# Side-chain changes in a minibinder against ribonuclease VapC

An arginine projects from a helix of ribonuclease VapC, offering a binder both a charged tip to pair with and a long stem to lean on. The site around it, mostly helical with some loops, is the target of a 78-residue minibinder.

Target sequence: MILVETSAWVEFDRATGSRTHQRLRELIIDGADIAVTEPVLMEVLAGARSEAAAERLRCLLTSFHWLPADAGTDFEGAAKIYRACRRAGVTPGGLVDCLIAVVALRHGARLLTADAGFVRMARVVPLVLDV

Starting binder sequence: MTRELVKAKLRELMDLREQASTPGEARRALDVGKARLAEAQSFAKNHPSEASPLMNRLIRILASLVRAMQDEWDEANS

Folding the sequences together gives this model.
């Protein structure tokens, strides 16, 4: 199972030609178990330039495996990850990145990202990246 | 079988989009994409028992890609 986070969706939607774009393209074509979660959807939709673009992206992302964020555990877990990263001298991109990481960890999912912040976070917490 | 056809069309369209370097090539890719989407949608409508969940997902992805390409065209030509 591969949780695809916001930066990778942006690379794919823009067809940038990056390694992350090509990797996500292959995963889609091969019918891999691709997952999406609420914080990823929120960030992708927030970056949309129009209501039409937001609707298109919502339809795309909701076509994949849905991994719900857990209000009971994941927000506190994200705060713990954020503090652990800060103590280790690693600055997360933000609390939303920590929340995405918690969802991936709780489900045993590998994370696909183009954001170096998740690479640095993986040195602190047992986050497994899809290379 | 029909799933593999939709995969091939999706791969074709992604290749055309990535390789397009002129407005004419971009317009051609968009027109091909619309034709391939219409074919896949028509098949799923006419053969609902043969439309697997994976095939329907691939059709949704193809539709999203065509819409993205249409938006890019409209922005460049508005």
């Amino acid at each position: 199972m591969i949780l695809v986070e916001t930066s990778a969706w942006v690379e794919f939607d823009r067809a940038t030609g990056s390694r992350t774009h090509q990797r996500l393209r292959e995963l889609i074509i091969d019918g891999a178990d691709i997952a999406v979660t609420e914080p990823v959807l929120m960030e992708v939709l927030a970056g949309a330039r129009s209501e039409a673009a937001a609707e298109r992206l919502r339809c795309l992302l909701t076509s994949f495996h849905w991994l719900p964020a857990d209000a009971g555990t994941d927000f506190e877990g994200a705060a713990k990850i954020y503090r652990a990263c800060r103590r280790a001298g690693v600055t997360p991109g933000g609390l939303v990145d920590c929340l995405i990481a918690v969802v991936a960890l709780r489900h045993g999912a590998r994370l696909l990202t183009a954001d170096a912040g998740f690479v640095r976070m993986a040195r602190v917490v047992p986050l497994v990246l899809d290379v | 079988m029909t799933r593999e056809l939709v995969k091939a069309k999706l791969r074709e369209l992604m290749d055309l989009r990535e390789q397009a370097s002129t407005p004419g090539e971009a317009r051609r890719a968009l027109d091909v994409g619309k034709a391939r989407l219409a074919e896949a949608q028509s098949f799923a409508k006419n053969h609902p028992s043969e439309a697997s969940p994976l095939m329907n997902r691939l059709i949704r992805i193809l539709a999203s890609l065509v819409r993205a390409m249409q938006d890019e065209w409209d922005e460049a030509n508005s």

That arginine, Arg25, forms salt bridges with Asp15 and Glu18 on the binder's first helix, while the binder's third helix runs past target Phe64, Leu60, Arg56 and Arg49. All structures and binding outcomes described here are computed, and none is measured in the laboratory.

## 1. R17I+E18L

The R17I+E18L candidate is set against the starting design, and its predicted binding is far inferior. On the first helix, Arg17 originally hydrogen-bonds to the backbone of target Asp13 and touches Ala15, while Glu18 bonds to target His21, Gln22 and Arg25. Hydrocarbon side chains cannot make these polar links, which probably explains the loss. The candidate cannot be placed reliably on the target, however, and the two effects cannot be separated.

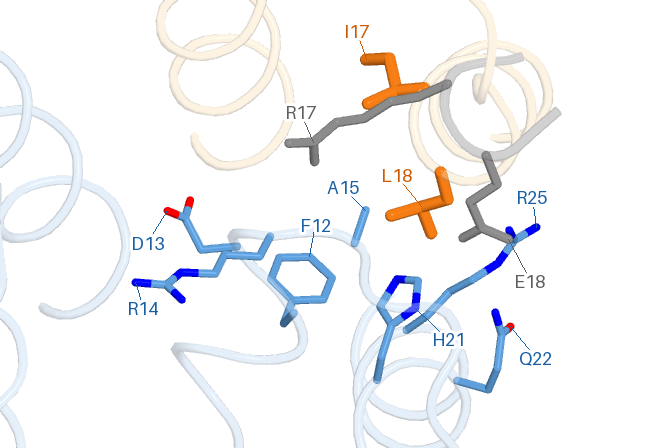
R17I+E18L laid onto the earlier pose near target Asp13, His21, Gln22 and Arg25, with old side chains gray, new ones orange and target residues blue. Each close-up shows one of several predicted models, with close polar atoms joined by dashes; a bond that most other predictions lack is treated as absent in the text.

## 2. R17Q+L54N

R17Q+L54N merits attention because it severely impairs predicted binding. Gln17 keeps neither of the arginine's contacts, and Asn54, on the third helix, gives up a faint touch on target Gly31. Binder Arg57 also releases target Ser63 and Phe64, and binder Ser64 leaves Leu60. Glutamine may be too short to reach the Asp13 backbone, although either change could be responsible.

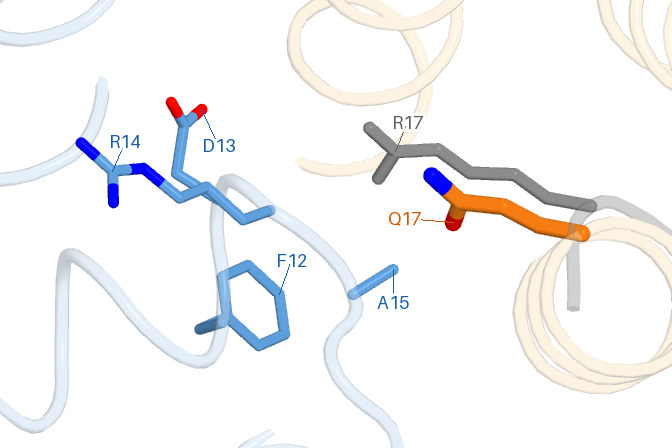
R17Q beside target Phe12, Asp13, Arg14 and Ala15.

## 3. M14I+E72Y

M14I+E72Y is predicted to leave the binder about as potent as the starting design. On the first helix, Met14 rests against target Phe12 and Arg25, whereas Ile14 meets Arg25 and Ile29. On the third, Tyr72 lies against target Ala52, where glutamate only grazed Asp13. The binder shifts, and its Arg17 trades the backbone bond to Asp13 for a salt bridge. Gains and losses may cancel, and the starting design is retained.

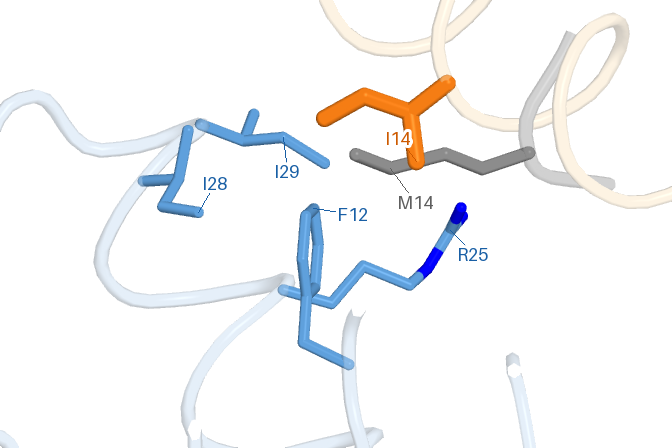
M14I among target Phe12, Arg25, Ile28 and Ile29.

## 4. D71E

Versus the starting design, the D71E candidate is predicted to be much the stronger binder. Asp71, on the third helix, scarcely reaches target Arg56, but Glu71 forms a salt bridge with it and rests on Ala53. Binder Arg67 also gains bonds to target Glu55 and the Ala52 backbone. Since the charge is unchanged, the extra methylene probably brings the carboxylate within pairing distance. D71E is carried forward.

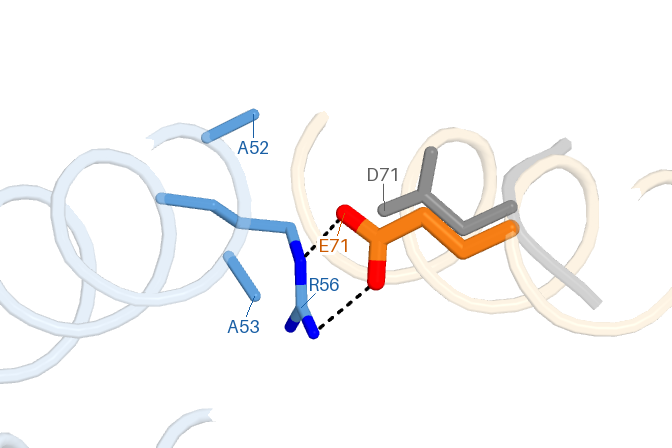
D71E with target Ala52, Ala53 and Arg56.

## 5. R11F+R67P

Compared with the best design so far, R11F+R67P shows far poorer computed binding. Phe11, on the first helix, keeps contact with target Ile29 and lies against Arg25, removing a close approach of like charges. Pro67 still touches target Arg56 but loses the bonds to Ala52 and Glu55. Proline lacks the amide hydrogen a helix needs, so distortion of the third helix is a plausible cause, though neither change is tested alone.

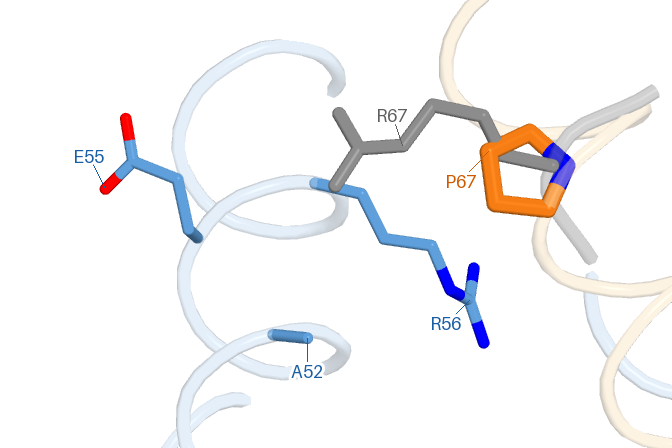
R67P facing target Ala52, Glu55 and Arg56.

## 6. R67E

R67E is instructive because it hardly moves predicted binding. Glu67 stays against target Arg56 without the arginine's bonds to Ala52 and Glu55, and binder Leu10 picks up target Ile29. Those bonds therefore seem dispensable, suggesting that the benefit of D71E comes mainly from Glu71 itself. The binder keeps Arg67.

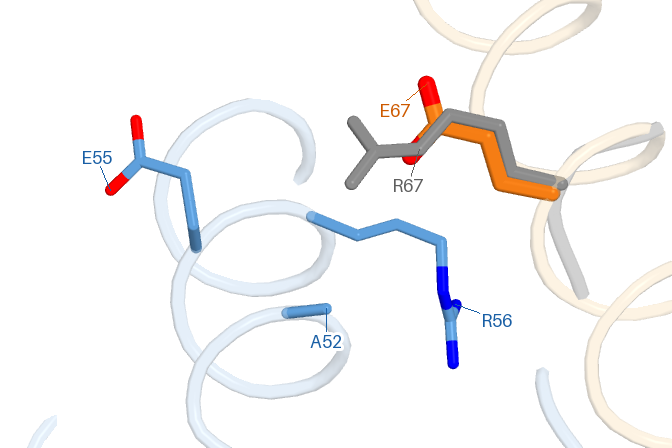
R67E facing target Ala52, Glu55 and Arg56.

## 7. R67V

R67V is expected to render the binder less potent than the best design so far. Valine keeps the Arg56 contact and loses the same bonds as glutamate, with the same gain at binder Leu10, so the contacts do not explain the difference. One possibility is that valine, branched at its beta carbon, suits a helix less well than arginine or glutamate.

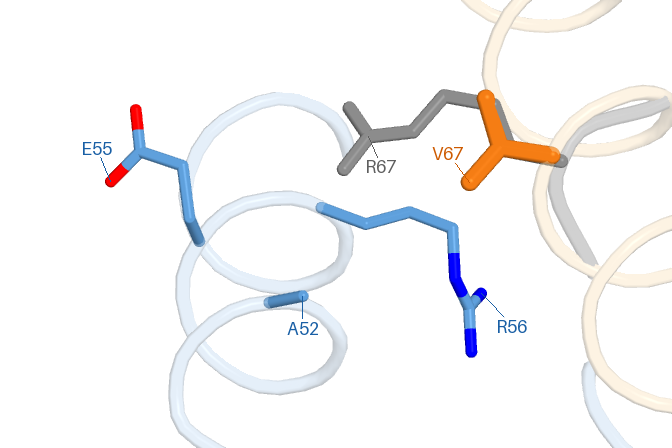
R67V facing target Ala52, Glu55 and Arg56.

## 8. E75V

Beside the best design so far, E75V is modelled as a roughly equal binder. Glu75, near the end of the third helix, pairs with Arg49 in a target loop, whereas valine makes no lasting contact. Salt bridges at an interface's edge compete with water, which may be why this one counts for little. The change is not adopted.

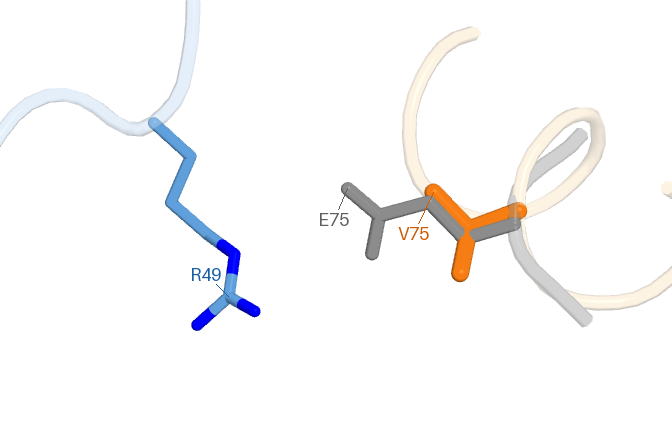
E75V near target Arg49.

## 9. R60I

When R60I is set against the best design so far, its predicted binding is superior. Both arginine and isoleucine at this third-helix position lie against target Ser63, so the contacts offer no clear reason. A compact nonpolar group may fit the surface near target Cys59 and Leu60 better than a flexible, charged one. R60I joins D71E.

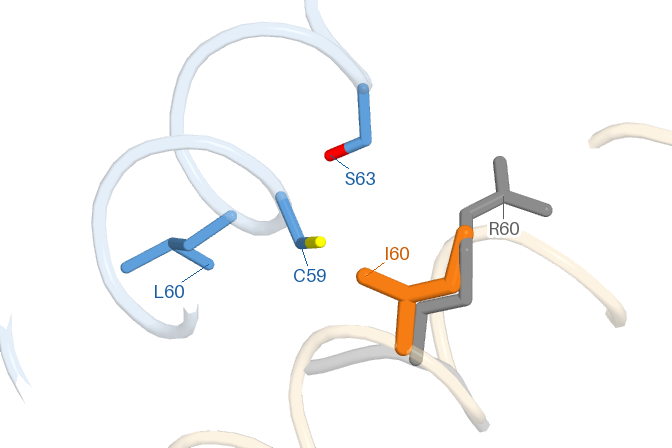
R60I beside target Cys59, Leu60 and Ser63.

## 10. M14L

M14L is worth a look because it impairs predicted binding. In the best design so far, Met14 touches target Phe12, Arg25 and Ile29, and leucine touches the same residues. The cause is thus unclear, but methionine's flexible, unbranched chain may follow this surface more closely.

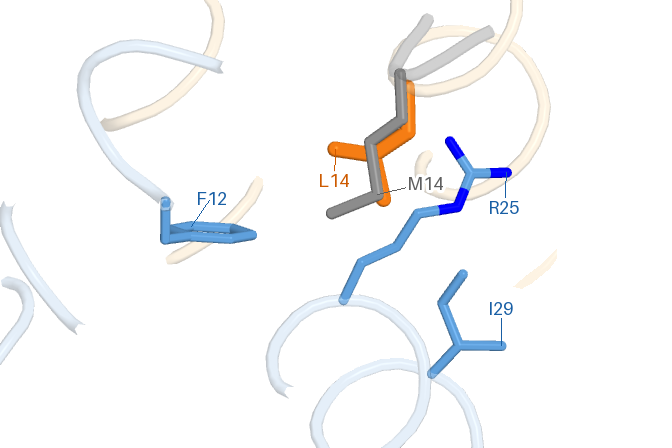
M14L among target Phe12, Arg25 and Ile29.

## 11. M14Q

M14Q is predicted to make the binder less potent than the best design so far. Glutamine stays against target Arg25 and adds a hydrogen bond to it, but loses Phe12 and Ile29. The polar bond apparently fails to repay the lost hydrophobic contact, and Met14 stays.

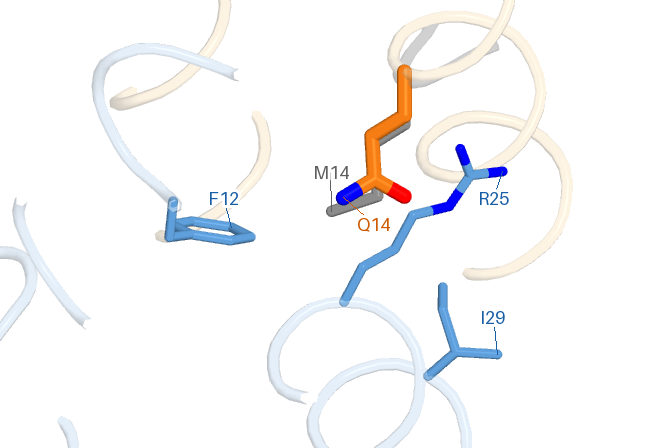
M14Q among target Phe12, Arg25 and Ile29.

## 12. R17L

Versus the best design so far, R17L is computed to be a far weaker binder. Leucine loses both the Asp13 backbone bond and the Ala15 contact. The binder shifts, making new contacts with target Asp30, Gly31 and Leu60 while its Arg57, Ile60 and Ile61 part from target Phe64, Ser63 and Ile28, respectively. This single change suggests that Arg17 anchors the whole arrangement, consistent with both earlier candidates that replace it.

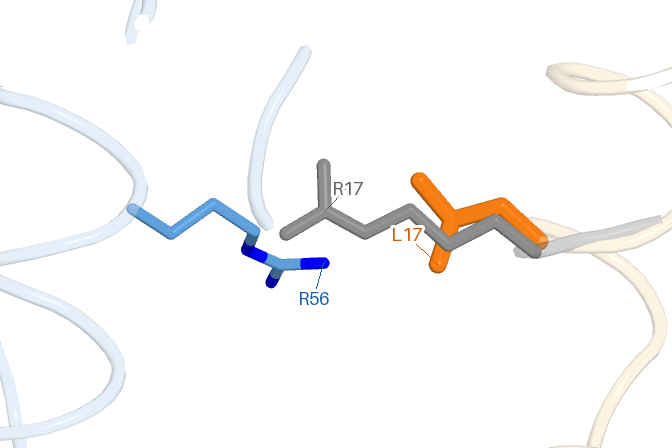
R17L, with the old binder laid onto the new pose and target Arg56 drawn.

## 13. E75D

Set against the best design so far, E75D is essentially indistinguishable in predicted binding. The shorter aspartate preserves the salt bridge to target Arg49. As neither shortening nor removing the acid matters much, the position appears permissive. Glu75 remains.

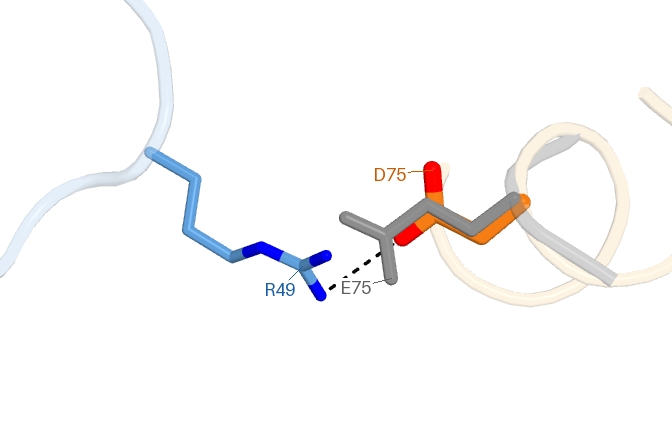
E75D near target Arg49.

## 14. A68Y

A68Y deserves notice because it greatly weakens modelled binding. Ala68, on the third helix, only brushes target Asp13 and Arg56. Tyrosine hydrogen-bonds to Asp13 and presses against target Arg56, Leu57 and Leu60, but the binder moves. Despite some gains elsewhere, its Arg17, Arg57 and Ile60 no longer rest on target Ala15, Phe64 and Ser63, respectively. The ring probably acts as a wedge where there is room only for a small residue.

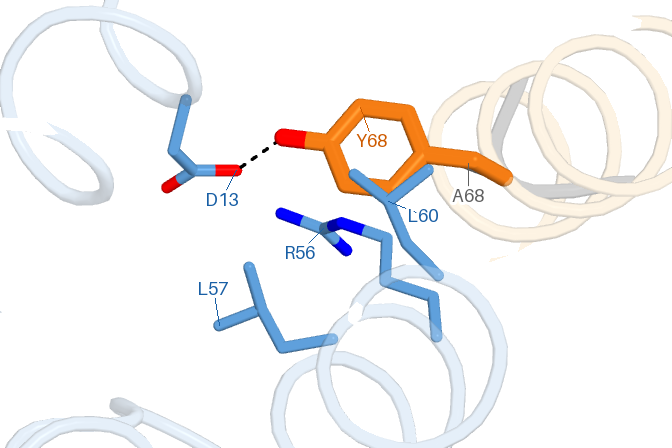
A68Y, with the old binder laid onto the new pose, among target Asp13, Arg56, Leu57 and Leu60.

## 15. I60M+S64E

I60M+S64E is expected to leave potency about level with the best design so far. Met60 contacts target Cys59 and Leu60 instead of Ser63. Binder Ser64 hydrogen-bonds to target Arg56 and touches Leu60, whereas Glu64 forms a salt bridge with Arg56 but approaches the like charge of Asp13. Other contacts rearrange along the third helix. The effects may offset one another, and neither change is kept.

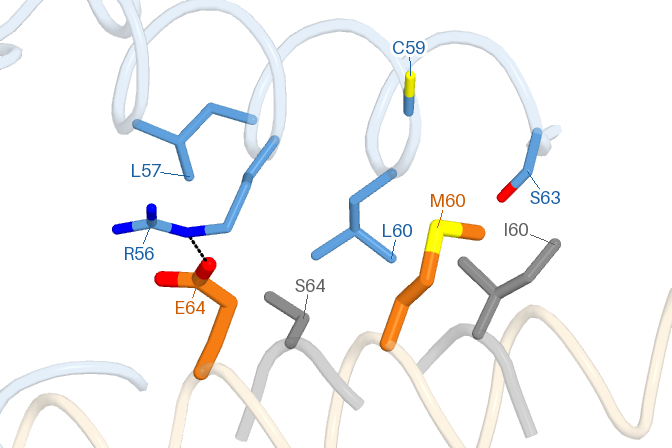
I60M+S64E alongside target Arg56, Cys59, Leu60 and Ser63.

## 16. R3L+I61V

Relative to the best design so far, R3L+I61V is predicted to be the stronger binder. Position 3, early in the first helix, has no stable target contact with either side chain. On the third helix, Ile61 touches target Ile28, Leu60 and Phe64, while Val61 keeps only Ile28. Binder Leu54 and Leu58 now settle onto target Gly31 and Ile28, although Met14 leaves Ile29. The smaller valine may let its neighbours approach, but an indirect contribution from R3L cannot be excluded. Both changes are kept.

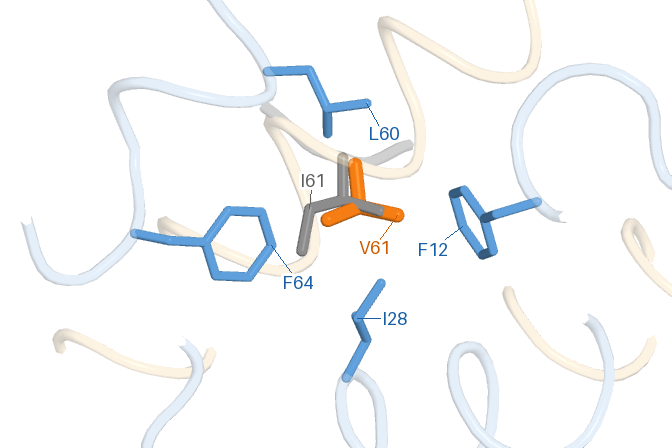
I61V among target Phe12, Ile28, Leu60 and Phe64.

## What the predictions favor

The best design overall carries R3L+R60I+I61V+D71E and is predicted, with a confidently modelled interface, to bind far better than the starting design.

Final binder sequence: MTLELVKAKLRELMDLREQASTPGEARRALDVGKARLAEAQSFAKNHPSEASPLMNRLIIVLASLVRAMQEEWDEANS

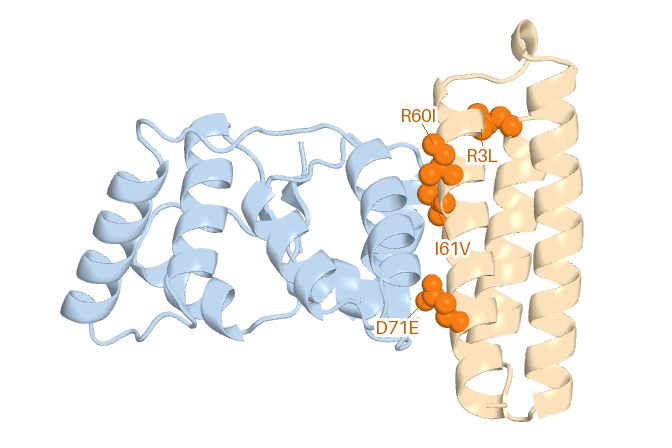
The final complex, with the target pale blue, the binder pale orange and side chains that differ from the start as orange spheres.

On the binder's first helix, the predictions favor arginine at 17, reaching the backbone of target Asp13, and methionine at 14, against target Phe12 and Arg25. Binder Asp15 and Glu18 pair with Arg25, though neither is tested alone. On the third helix, they favor an acid at 71 long enough to reach target Arg56, and a nonpolar residue such as isoleucine at 60. Valine at 61 is favored in combination with leucine at 3. Position 67 accepts a long, helix-compatible side chain of either charge, and position 75 is tolerant.

The changes to avoid, according to the predictions, are replacing Arg17, putting leucine or glutamine at 14, placing valine or probably proline at 67, and adding a bulky ring at 68.